Target, HTH luxR-type domain-containing protein: MTARPENCVDLSAVGDDDRKILNLLYAGFSDASIARRLGVGHRTVQRRVQRLMEQLRANGRVALGARAQELGLLRAMRPPYETGGHPLERTPSRNP
Starting antibody Fv, heavy chain then light chain, each numbered sequentially from its own first residue: VH: QVQLQESGPGLVKPSETLSLTCTVSGGSLSVYQWTWIRQPPGKGLEWIGYITFVGLGFYNPSLKSRVTISVDTSKSQFSLKLSSVTAADTAVYYCATSVRPDEGSDVVMDVWGHGTTVTVSS VL: DIQMTQSPSSVSASVGDRVTITCRASQGIEDALAWYQQKPGKAPKLLIYAASSLQSGVPSRFSGSGSGTDFTLTISSLQPEDFATYYCQQSYDLSRTFGQGTKVEIK
The structures and binding effects given here were all computed from structural models; none was measured.

Step 1. In the event of proline in place of heavy Asp106, affinity for the target was predicted to decrease. Asp106 sat in CDR-H3, where its side chain hydrogen-bonded to target Thr44 and formed a salt bridge with target Arg47. The model gave no trustworthy placement for the proline. Proline's side chain carries no charge and cannot hydrogen-bond, so losing both contacts is a likely reason. The starting design remained the baseline.

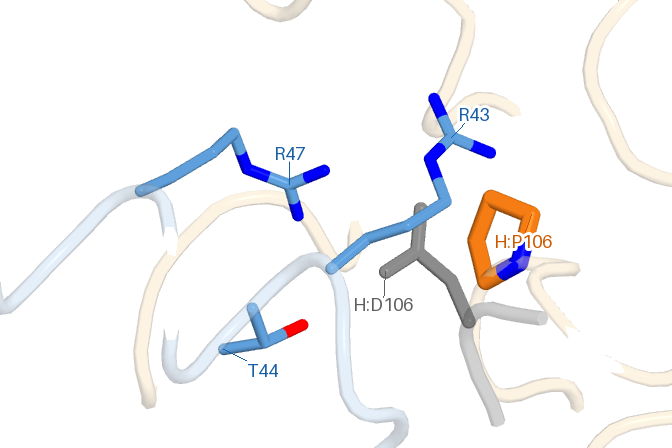
Proline in place of heavy Asp106, laid onto the earlier design's pose, near target Arg43, Thr44 and Arg47; the old side chain is gray, the new one orange and the target blue. Dashes in these pictures mark polar contacts in a single prediction; the text goes by what most predictions agree on, which may be fewer bonds.

Step 2. On the predictions, I'd call the pair lysine in place of heavy Val54 and leucine in place of heavy Ser105 a clear loser for binding the target, by a large margin. Val54, in CDR-H2, had packed against target Arg37, while Ser105, in CDR-H3, had only brushed target Gly41. Neither new side chain could be placed reliably. Lysine would bring positive charge towards an arginine, a plausible source of repulsion, but the leucine was never tested apart from it. The baseline stayed as it was.

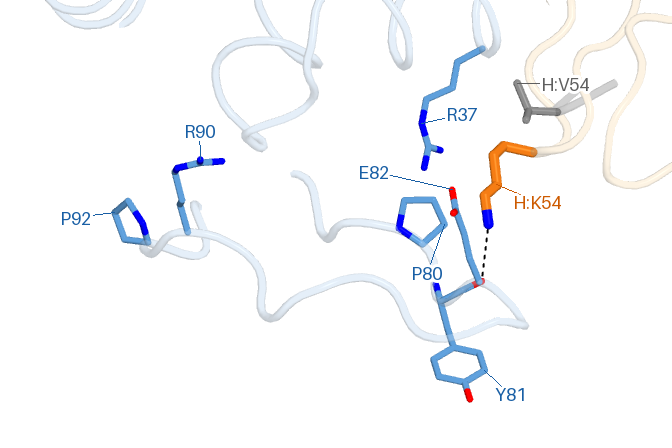
Lysine in place of heavy Val54, with target Arg37, Pro80, Tyr81, Glu82, Arg90 and Pro92 drawn.

Step 3. Predicted affinity annotation (aspartate in place of heavy Phe58, tryptophan in place of light Arg96): a large decline from the baseline. Phe58, in CDR-H2, had packed against target Asp17, Lys20 and Leu38. Arg96, in CDR-L3, had made only slight contact with target Gly39 and Val40. The variant's interface was not modelled with confidence. Aspartate is too small to replace the phenylalanine's broad packing, which may have contributed, though the tryptophan could equally have done harm. Neither mutation was kept.

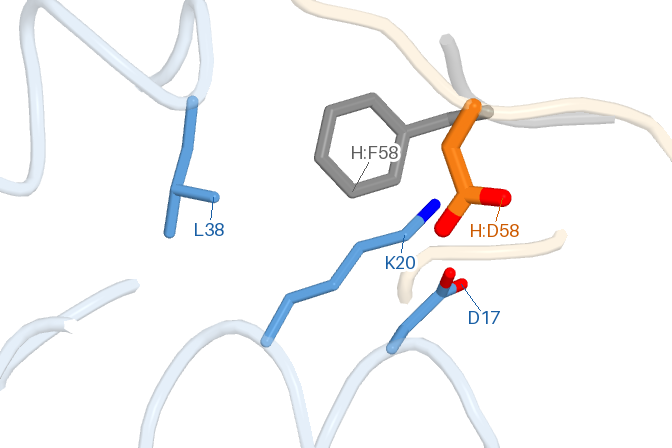
Aspartate in place of heavy Phe58, laid onto the earlier design's pose, with target Asp17, Lys20 and Leu38.

Step 4. Here is the call for valine in place of heavy Phe58, tyrosine in place of light Asp93 and valine in place of light Arg96: predicted binding was down. Phe58 still had its packing on target Asp17, Lys20 and Leu38 to lose. Asp93, in CDR-L3, had formed a salt bridge with target Arg48, and Arg96 again had little contact at stake. With no dependable pose for the triple variant, the loss could not be assigned. Valine's smaller surface at position 58 is one possible factor. The baseline was unchanged.

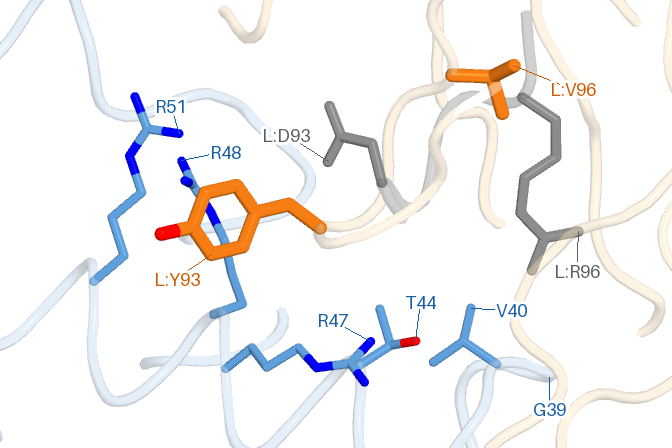
Tyrosine in place of light Asp93 and valine in place of light Arg96, near target Gly39, Val40, Thr44, Arg47, Arg48 and Arg51.

Step 5. Once tyrosine in place of heavy Thr52 and glutamine in place of light Asp93 were in the sequence, affinity was predicted to be much lower. Thr52, in CDR-H2, had used its side chain to hydrogen-bond to the backbone of target Arg37, and had packed on Arg37 and Leu38. Asp93 had its salt bridge with target Arg48. The replacements had no reliable modelled contacts. Tyrosine is far bulkier than threonine and may not have fitted the same space, but the two changes were not separated. The original residues stayed.

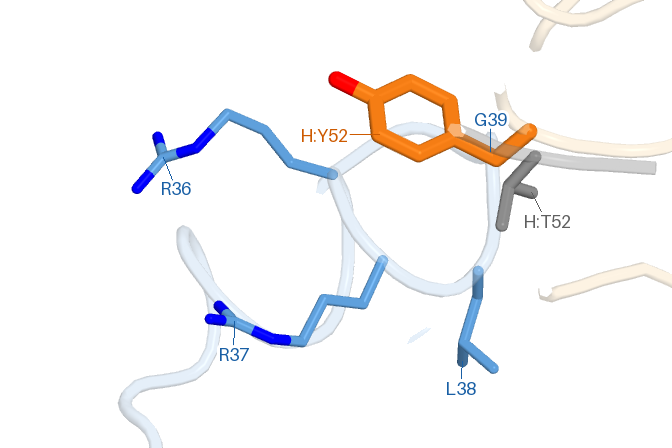
Tyrosine in place of heavy Thr52, laid onto the earlier design's pose, with target Arg36, Arg37, Leu38 and Gly39.

Step 6. In the event of isoleucine in place of heavy Val54 and serine in place of heavy Gly57, affinity for the target was predicted to stay put. Isoleucine kept the packing on target Arg37. Position 57, also in CDR-H2, kept its backbone hydrogen bond to target Lys20, and light Leu94 newly packed on target Arg48. Isoleucine is nonpolar like valine and only slightly larger, which probably explains why so little changed there. The pair was not carried forward.

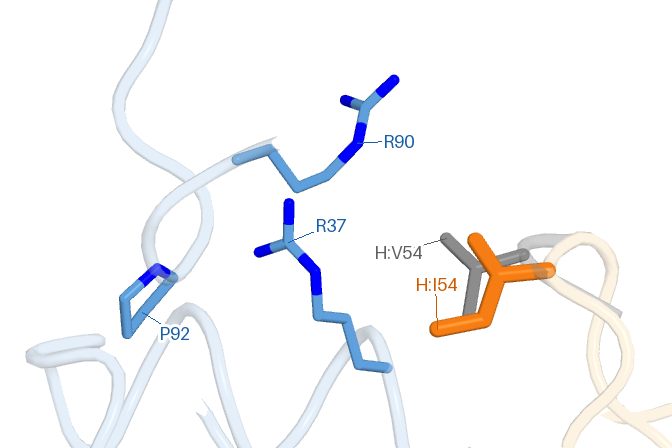
Isoleucine in place of heavy Val54, with target Arg37, Arg90 and Pro92.

Step 7. On the predictions, I'd call proline in place of heavy Gly55 with serine in place of light Asp93 a winner for binding the target. Position 55, in CDR-H2, had no steady target contact before or after. At position 93, the salt bridge with target Arg48 gave way to a hydrogen bond with target Asp17, which a small polar serine can supply. The pose shifted: light Asp31 gained a salt bridge with target Arg47, light Tyr92 packed on Arg48, and the backbone of light Leu94 hydrogen-bonded to Asp17. In exchange, heavy Tyr50 lost packing on Leu38, Phe58 lost packing on Asp17, and Gly57 lost its hydrogen bond to Lys20. Credit could not be divided between the two mutations. Both entered the new baseline.

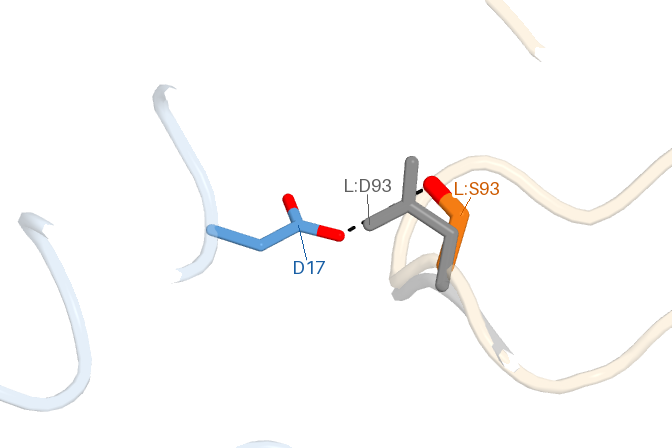
Serine in place of light Asp93, with the old binder laid onto the new pose, near target Asp17.

Step 8. Predicted affinity annotation (valine in place of heavy Thr52, leucine in place of light Arg96): a large decline from the baseline. Thr52 still hydrogen-bonded through its side chain to the backbone of target Arg37 and packed on Arg37 and Leu38. In the new baseline, the side chain of Arg96 also hydrogen-bonded to the backbone of target Gly39. No convincing pose emerged for the variant. Valine is close to threonine in size, but neither it nor leucine has a side chain that can hydrogen-bond, so loss of those bonds is a reasonable inference. The baseline from step 7 stood.

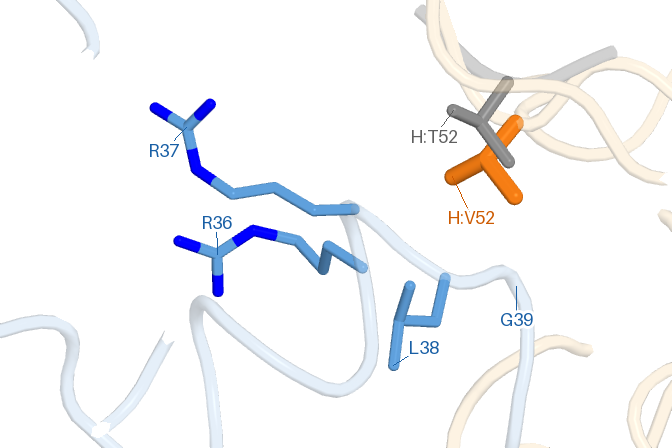
Valine in place of heavy Thr52, laid onto the earlier design's pose, with target Arg36, Arg37, Leu38 and Gly39.

Step 9. Here is the call for aspartate in place of heavy Tyr32: predicted binding was up. In the baseline, this CDR-H1 tyrosine packed on target Arg36. Aspartate kept contact with that arginine and added a salt bridge. Opposite charges probably account for the gain, and here no second mutation clouded the comparison. Asp32 joined the baseline.

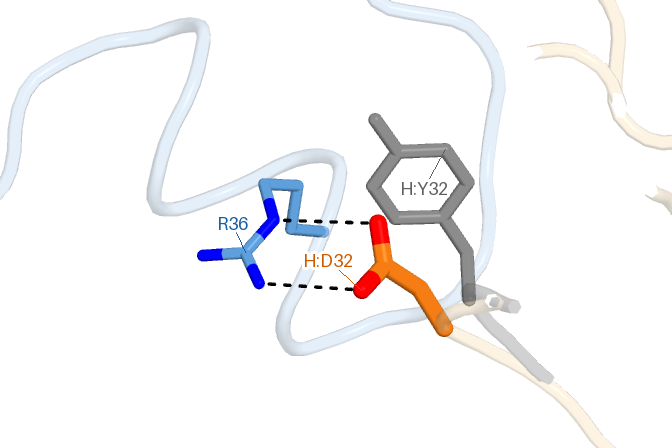
Aspartate in place of heavy Tyr32, with the old binder laid onto the new pose, beside target Arg36.

Step 10. Once aspartate in place of heavy Thr52 and glutamine in place of light Tyr92 were in the sequence, affinity was predicted to be much lower. Thr52 had hydrogen-bonded to the backbone of target Arg37 and packed against that residue. Tyr92, in CDR-L3, had packed on target Thr44 and Arg48, hydrogen-bonded to Arg51 through its side chain, and hydrogen-bonded to Arg48 through its backbone. The variant could not be placed with assurance. Glutamine lacks tyrosine's aromatic ring, so lost packing may have mattered, but the pair left the cause shared. The step 9 design remained the baseline.

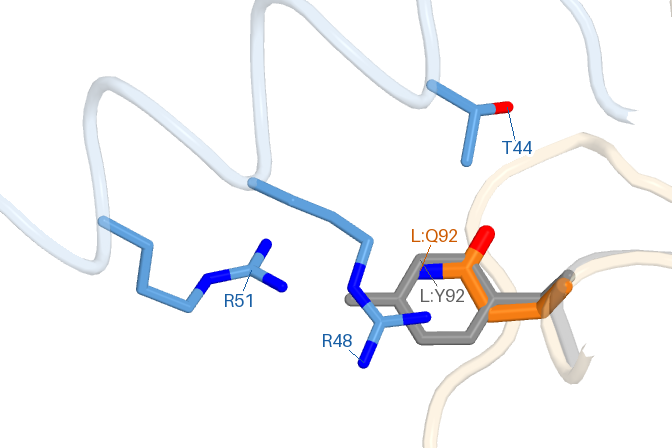
Glutamine in place of light Tyr92, with target Thr44, Arg48 and Arg51.

Step 11. In the event of alanine in place of heavy Glu103, tyrosine in place of heavy Ser105 and tyrosine in place of light Asp31, affinity for the target was predicted to decrease greatly. Glu103 and Ser105, both in CDR-H3, had made only marginal contact around target Gly41 and His42. Asp31, in CDR-L1, had held a salt bridge with target Arg47. The pose moved, leaving all three new residues with faint contacts elsewhere: Ala103 near Gln69, Tyr105 near Leu74, Arg75 and Ala76, and Tyr31 near Arg75 and Ala76. Heavy Asp32's packing on Arg36 also went, as did the bonds from light Glu30 and Tyr92 to Arg51. Tyrosine cannot replace aspartate's negative charge, one likely part of the loss. None of the three was retained.

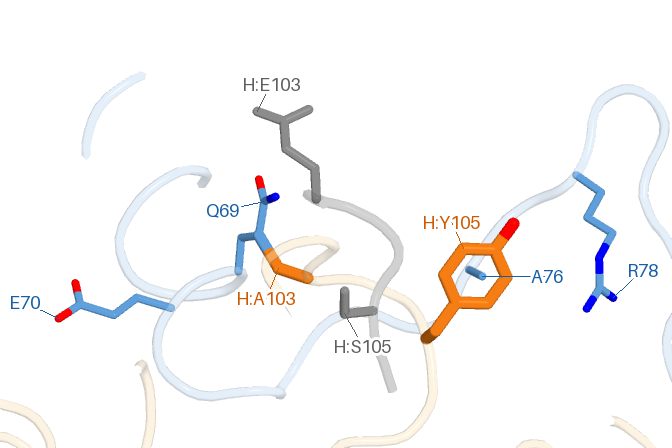
Alanine in place of heavy Glu103 and tyrosine in place of heavy Ser105, with the old binder laid onto the new pose, near target Gln69, Glu70, Ala76 and Arg78.

Step 12. On the predictions, I'd call aspartate in place of heavy Gly104 a loser for binding the target. This CDR-H3 glycine had made slight contact with target His42; the aspartate made similarly slight contact with target Arg43. The pose shifted and light Tyr92 lost its packing on target Thr44. That loss fits the decline, but the contacts did not show why one small substitution moved the pose. Gly104 stayed in the baseline.

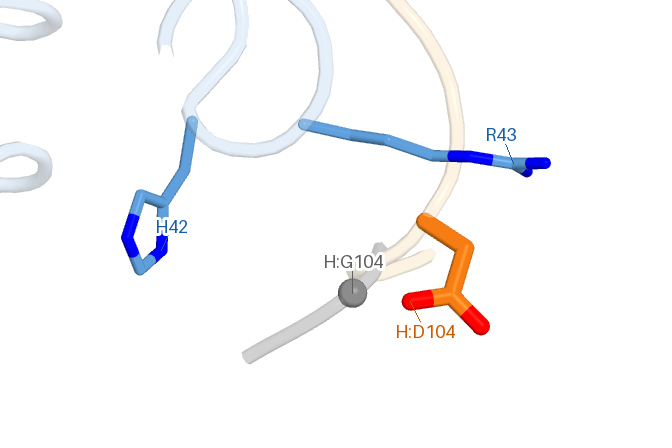
Aspartate in place of heavy Gly104, with target His42 and Arg43.

Step 13. Predicted affinity annotation (tyrosine in place of heavy Arg100, aspartate in place of light Glu30): improvement over the baseline. Arg100, in CDR-H3, had no steady target contact. Tyr100 packed on target Val40, and its side chain hydrogen-bonded to the backbone of Ala35 and Val40. In CDR-L1, Asp30 kept Glu30's packing on target Arg47 and its salt bridges with Arg47 and Arg51. Light Asp31 gained a salt bridge with Arg43, while heavy Asp32 lost its packing on Arg36. Tyrosine offers both an aromatic surface and a polar group, a plausible source of benefit, although the pair was not split. Both mutations were carried forward.

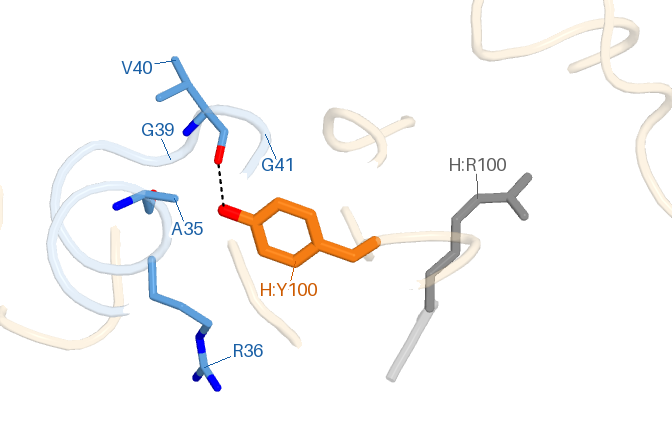
Tyrosine in place of heavy Arg100, with target Ala35, Arg36, Gly39, Val40 and Gly41.

Step 14. Here is the call for aspartate in place of heavy Gly104, proline in place of heavy Asp106 and proline in place of heavy Val107: predicted binding was up. Gly104 already shared a backbone-to-backbone hydrogen bond with target Arg43. Asp104 kept it, added another with His42, and used its side chain to hydrogen-bond to His42 and pack on Arg43. Pro106 gave up Asp106's hydrogen bonds to Thr44 and the backbone of Gly41, while Pro107 gained packing on Val40. Elsewhere, Tyr100 packed on Arg36 and light Asp30 lost its salt bridge with Arg47. The fuller contacts at 104 and 107 may have outweighed the losses, but the triple gave no separate credit. It became the baseline.

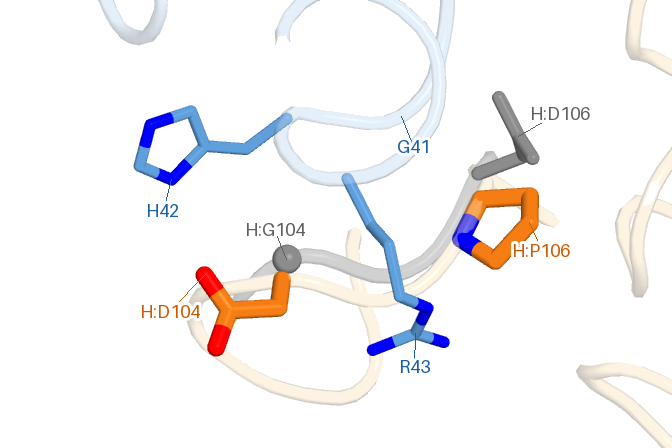
Aspartate in place of heavy Gly104 and proline in place of heavy Asp106, with the old binder laid onto the new pose, near target Gly41, His42 and Arg43.

Step 15. Once glutamate in place of heavy Phe58 was in the sequence, affinity was predicted to be essentially unchanged. Phe58 had packed on target Lys20 and Leu38; Glu58 instead formed a salt bridge with Lys20. Heavy Tyr50 gained packing on Leu38 and Leu56 on Arg37, while heavy Phe53 lost packing on Arg37 and light Leu94 on Lys20. The new charge pairing probably offset the lost aromatic packing. Phe58 remained in the baseline.

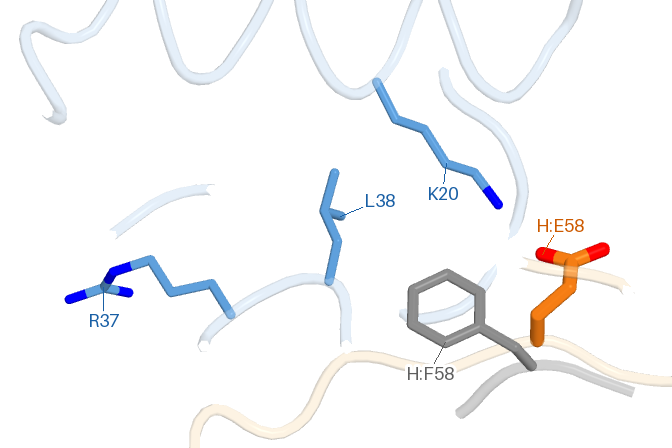
Glutamate in place of heavy Phe58, with target Lys20, Arg37 and Leu38.

Step 16. In the event of serine in place of heavy Asp104, affinity for the target was predicted to stay put. The backbone hydrogen bonds with target His42 and Arg43 survived. The side chain's hydrogen bond moved from His42 to Arg43, and the packing on Arg43 disappeared. Serine is smaller and uncharged but still polar, which may be enough here. Asp104 was kept.

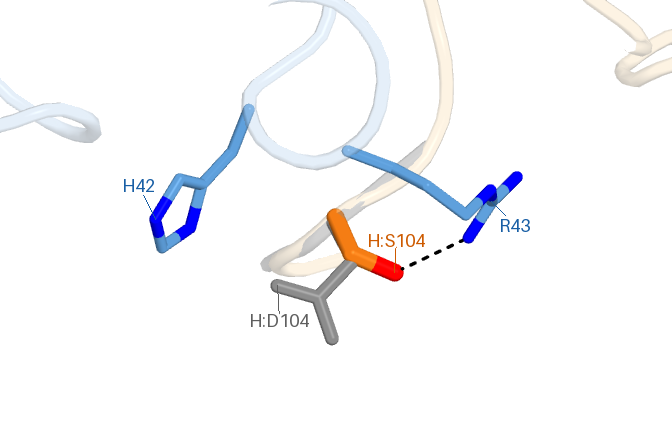
Serine in place of heavy Asp104, with target His42 and Arg43.

Step 17. On the predictions, I'd call glycine in place of heavy Pro55, glutamate in place of heavy Tyr100 and glycine in place of heavy Asp104 a loser for binding the target. Position 55 still lacked a steady contact. Glu100 lost tyrosine's hydrogen bonds to the backbone of target Ala35 and Val40 and its packing on Arg36 and Val40, leaving only light touches. Gly104 retained just the backbone bond with Arg43. The pose shifted, and heavy Tyr50 packed on Gly39. Loss of the aromatic ring at 100 probably hurt, but the other reversals may have contributed. The baseline held.

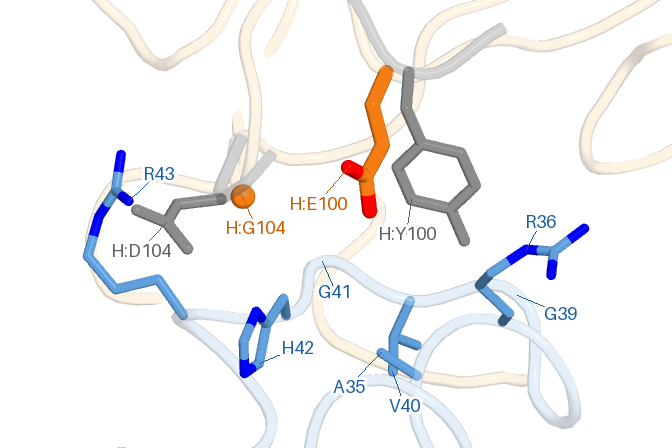
Glutamate in place of heavy Tyr100 and glycine in place of heavy Asp104, with target Ala35, Arg36, Gly39, Val40, Gly41, His42 and Arg43.

Step 18. Predicted affinity annotation (glycine in place of heavy Asp32, phenylalanine in place of heavy Leu56): no real departure from the baseline. Asp32 by then only grazed target Arg36, and Gly32 had no steady contact. In CDR-H2, Phe56 packed on target Leu24, Arg37, Leu38 and Pro79, where Leu56 had barely reached Arg37 and Leu38. The backbone of heavy Glu103 also gained a hydrogen bond to Arg36. The added contacts came with no predicted gain, and the contacts did not explain why. Neither mutation was adopted.

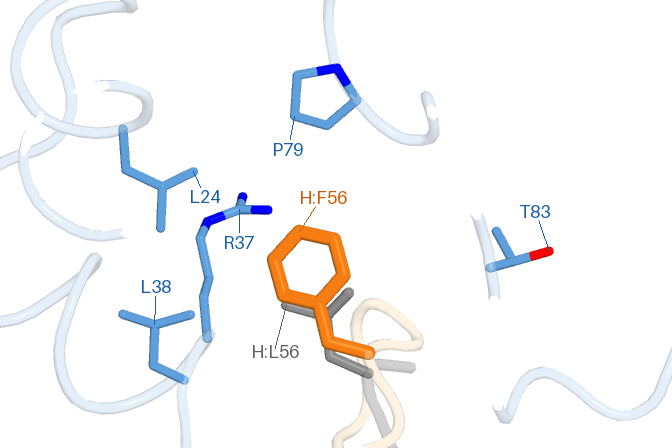
Phenylalanine in place of heavy Leu56, with target Leu24, Arg37, Leu38, Pro79 and Thr83.

The design from step 14 finished as the overall best, with predicted binding far better than the start: VH: QVQLQESGPGLVKPSETLSLTCTVSGGSLSVDQWTWIRQPPGKGLEWIGYITFVPLGFYNPSLKSRVTISVDTSKSQFSLKLSSVTAADTAVYYCATSVYPDEDSPPVMDVWGHGTTVTVSS VL: DIQMTQSPSSVSASVGDRVTITCRASQGIDDALAWYQQKPGKAPKLLIYAASSLQSGVPSRFSGSGSGTDFTLTISSLQPEDFATYYCQQSYSLSRTFGQGTKVEIK

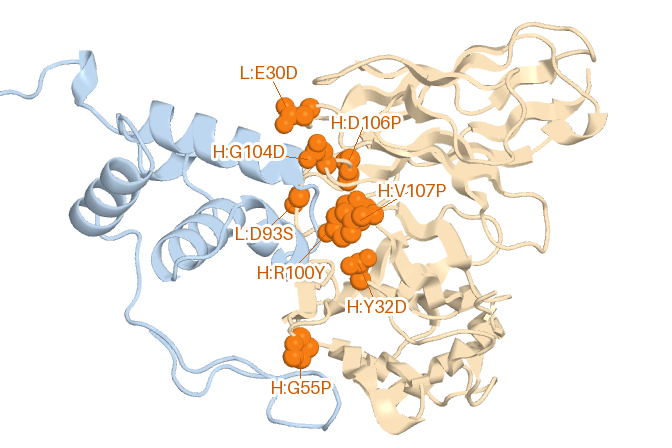
The whole final complex, with the target pale blue, the binder pale orange and the side chains that differ from the start shown as orange spheres.

What the predictions favor against this target is a binder that meets its arginine-rich surface with acids, small polar groups and well-placed aromatics. On the heavy chain, Thr52 looks like the least replaceable position: tyrosine, valine and aspartate all coincided with large predicted losses, though each had a partner mutation. Position 54 favors a modest nonpolar side chain, with lysine a poor prospect. Position 58 accepts either phenylalanine's packing or glutamate's salt bridge with Lys20; aspartate and valine fared badly, but only in combinations. Tyrosine suits position 100, where it can pack on Val40 and hydrogen-bond to the target's backbone.

On the light chain, the predictions favor keeping acids at 30 and 31 to face the arginines, tyrosine at 92, serine at 93 and arginine at 96. The evidence at each is softened by accompanying mutations. Nonpolar replacements for Arg96 are best avoided, as are bulky ones at heavy Ser105, again with that doubt.

Context matters too. Asp104 was predicted to hurt alone but belonged to a helpful triple, and serine later matched it. Pro106 likewise hurt alone, then appeared in that same triple. Asp32 helped when introduced, yet later gave way to glycine, alongside Phe56, without a predicted cost. A side chain's value here depends on the pose around it, so a favorable mutation is worth checking again after its neighbors change.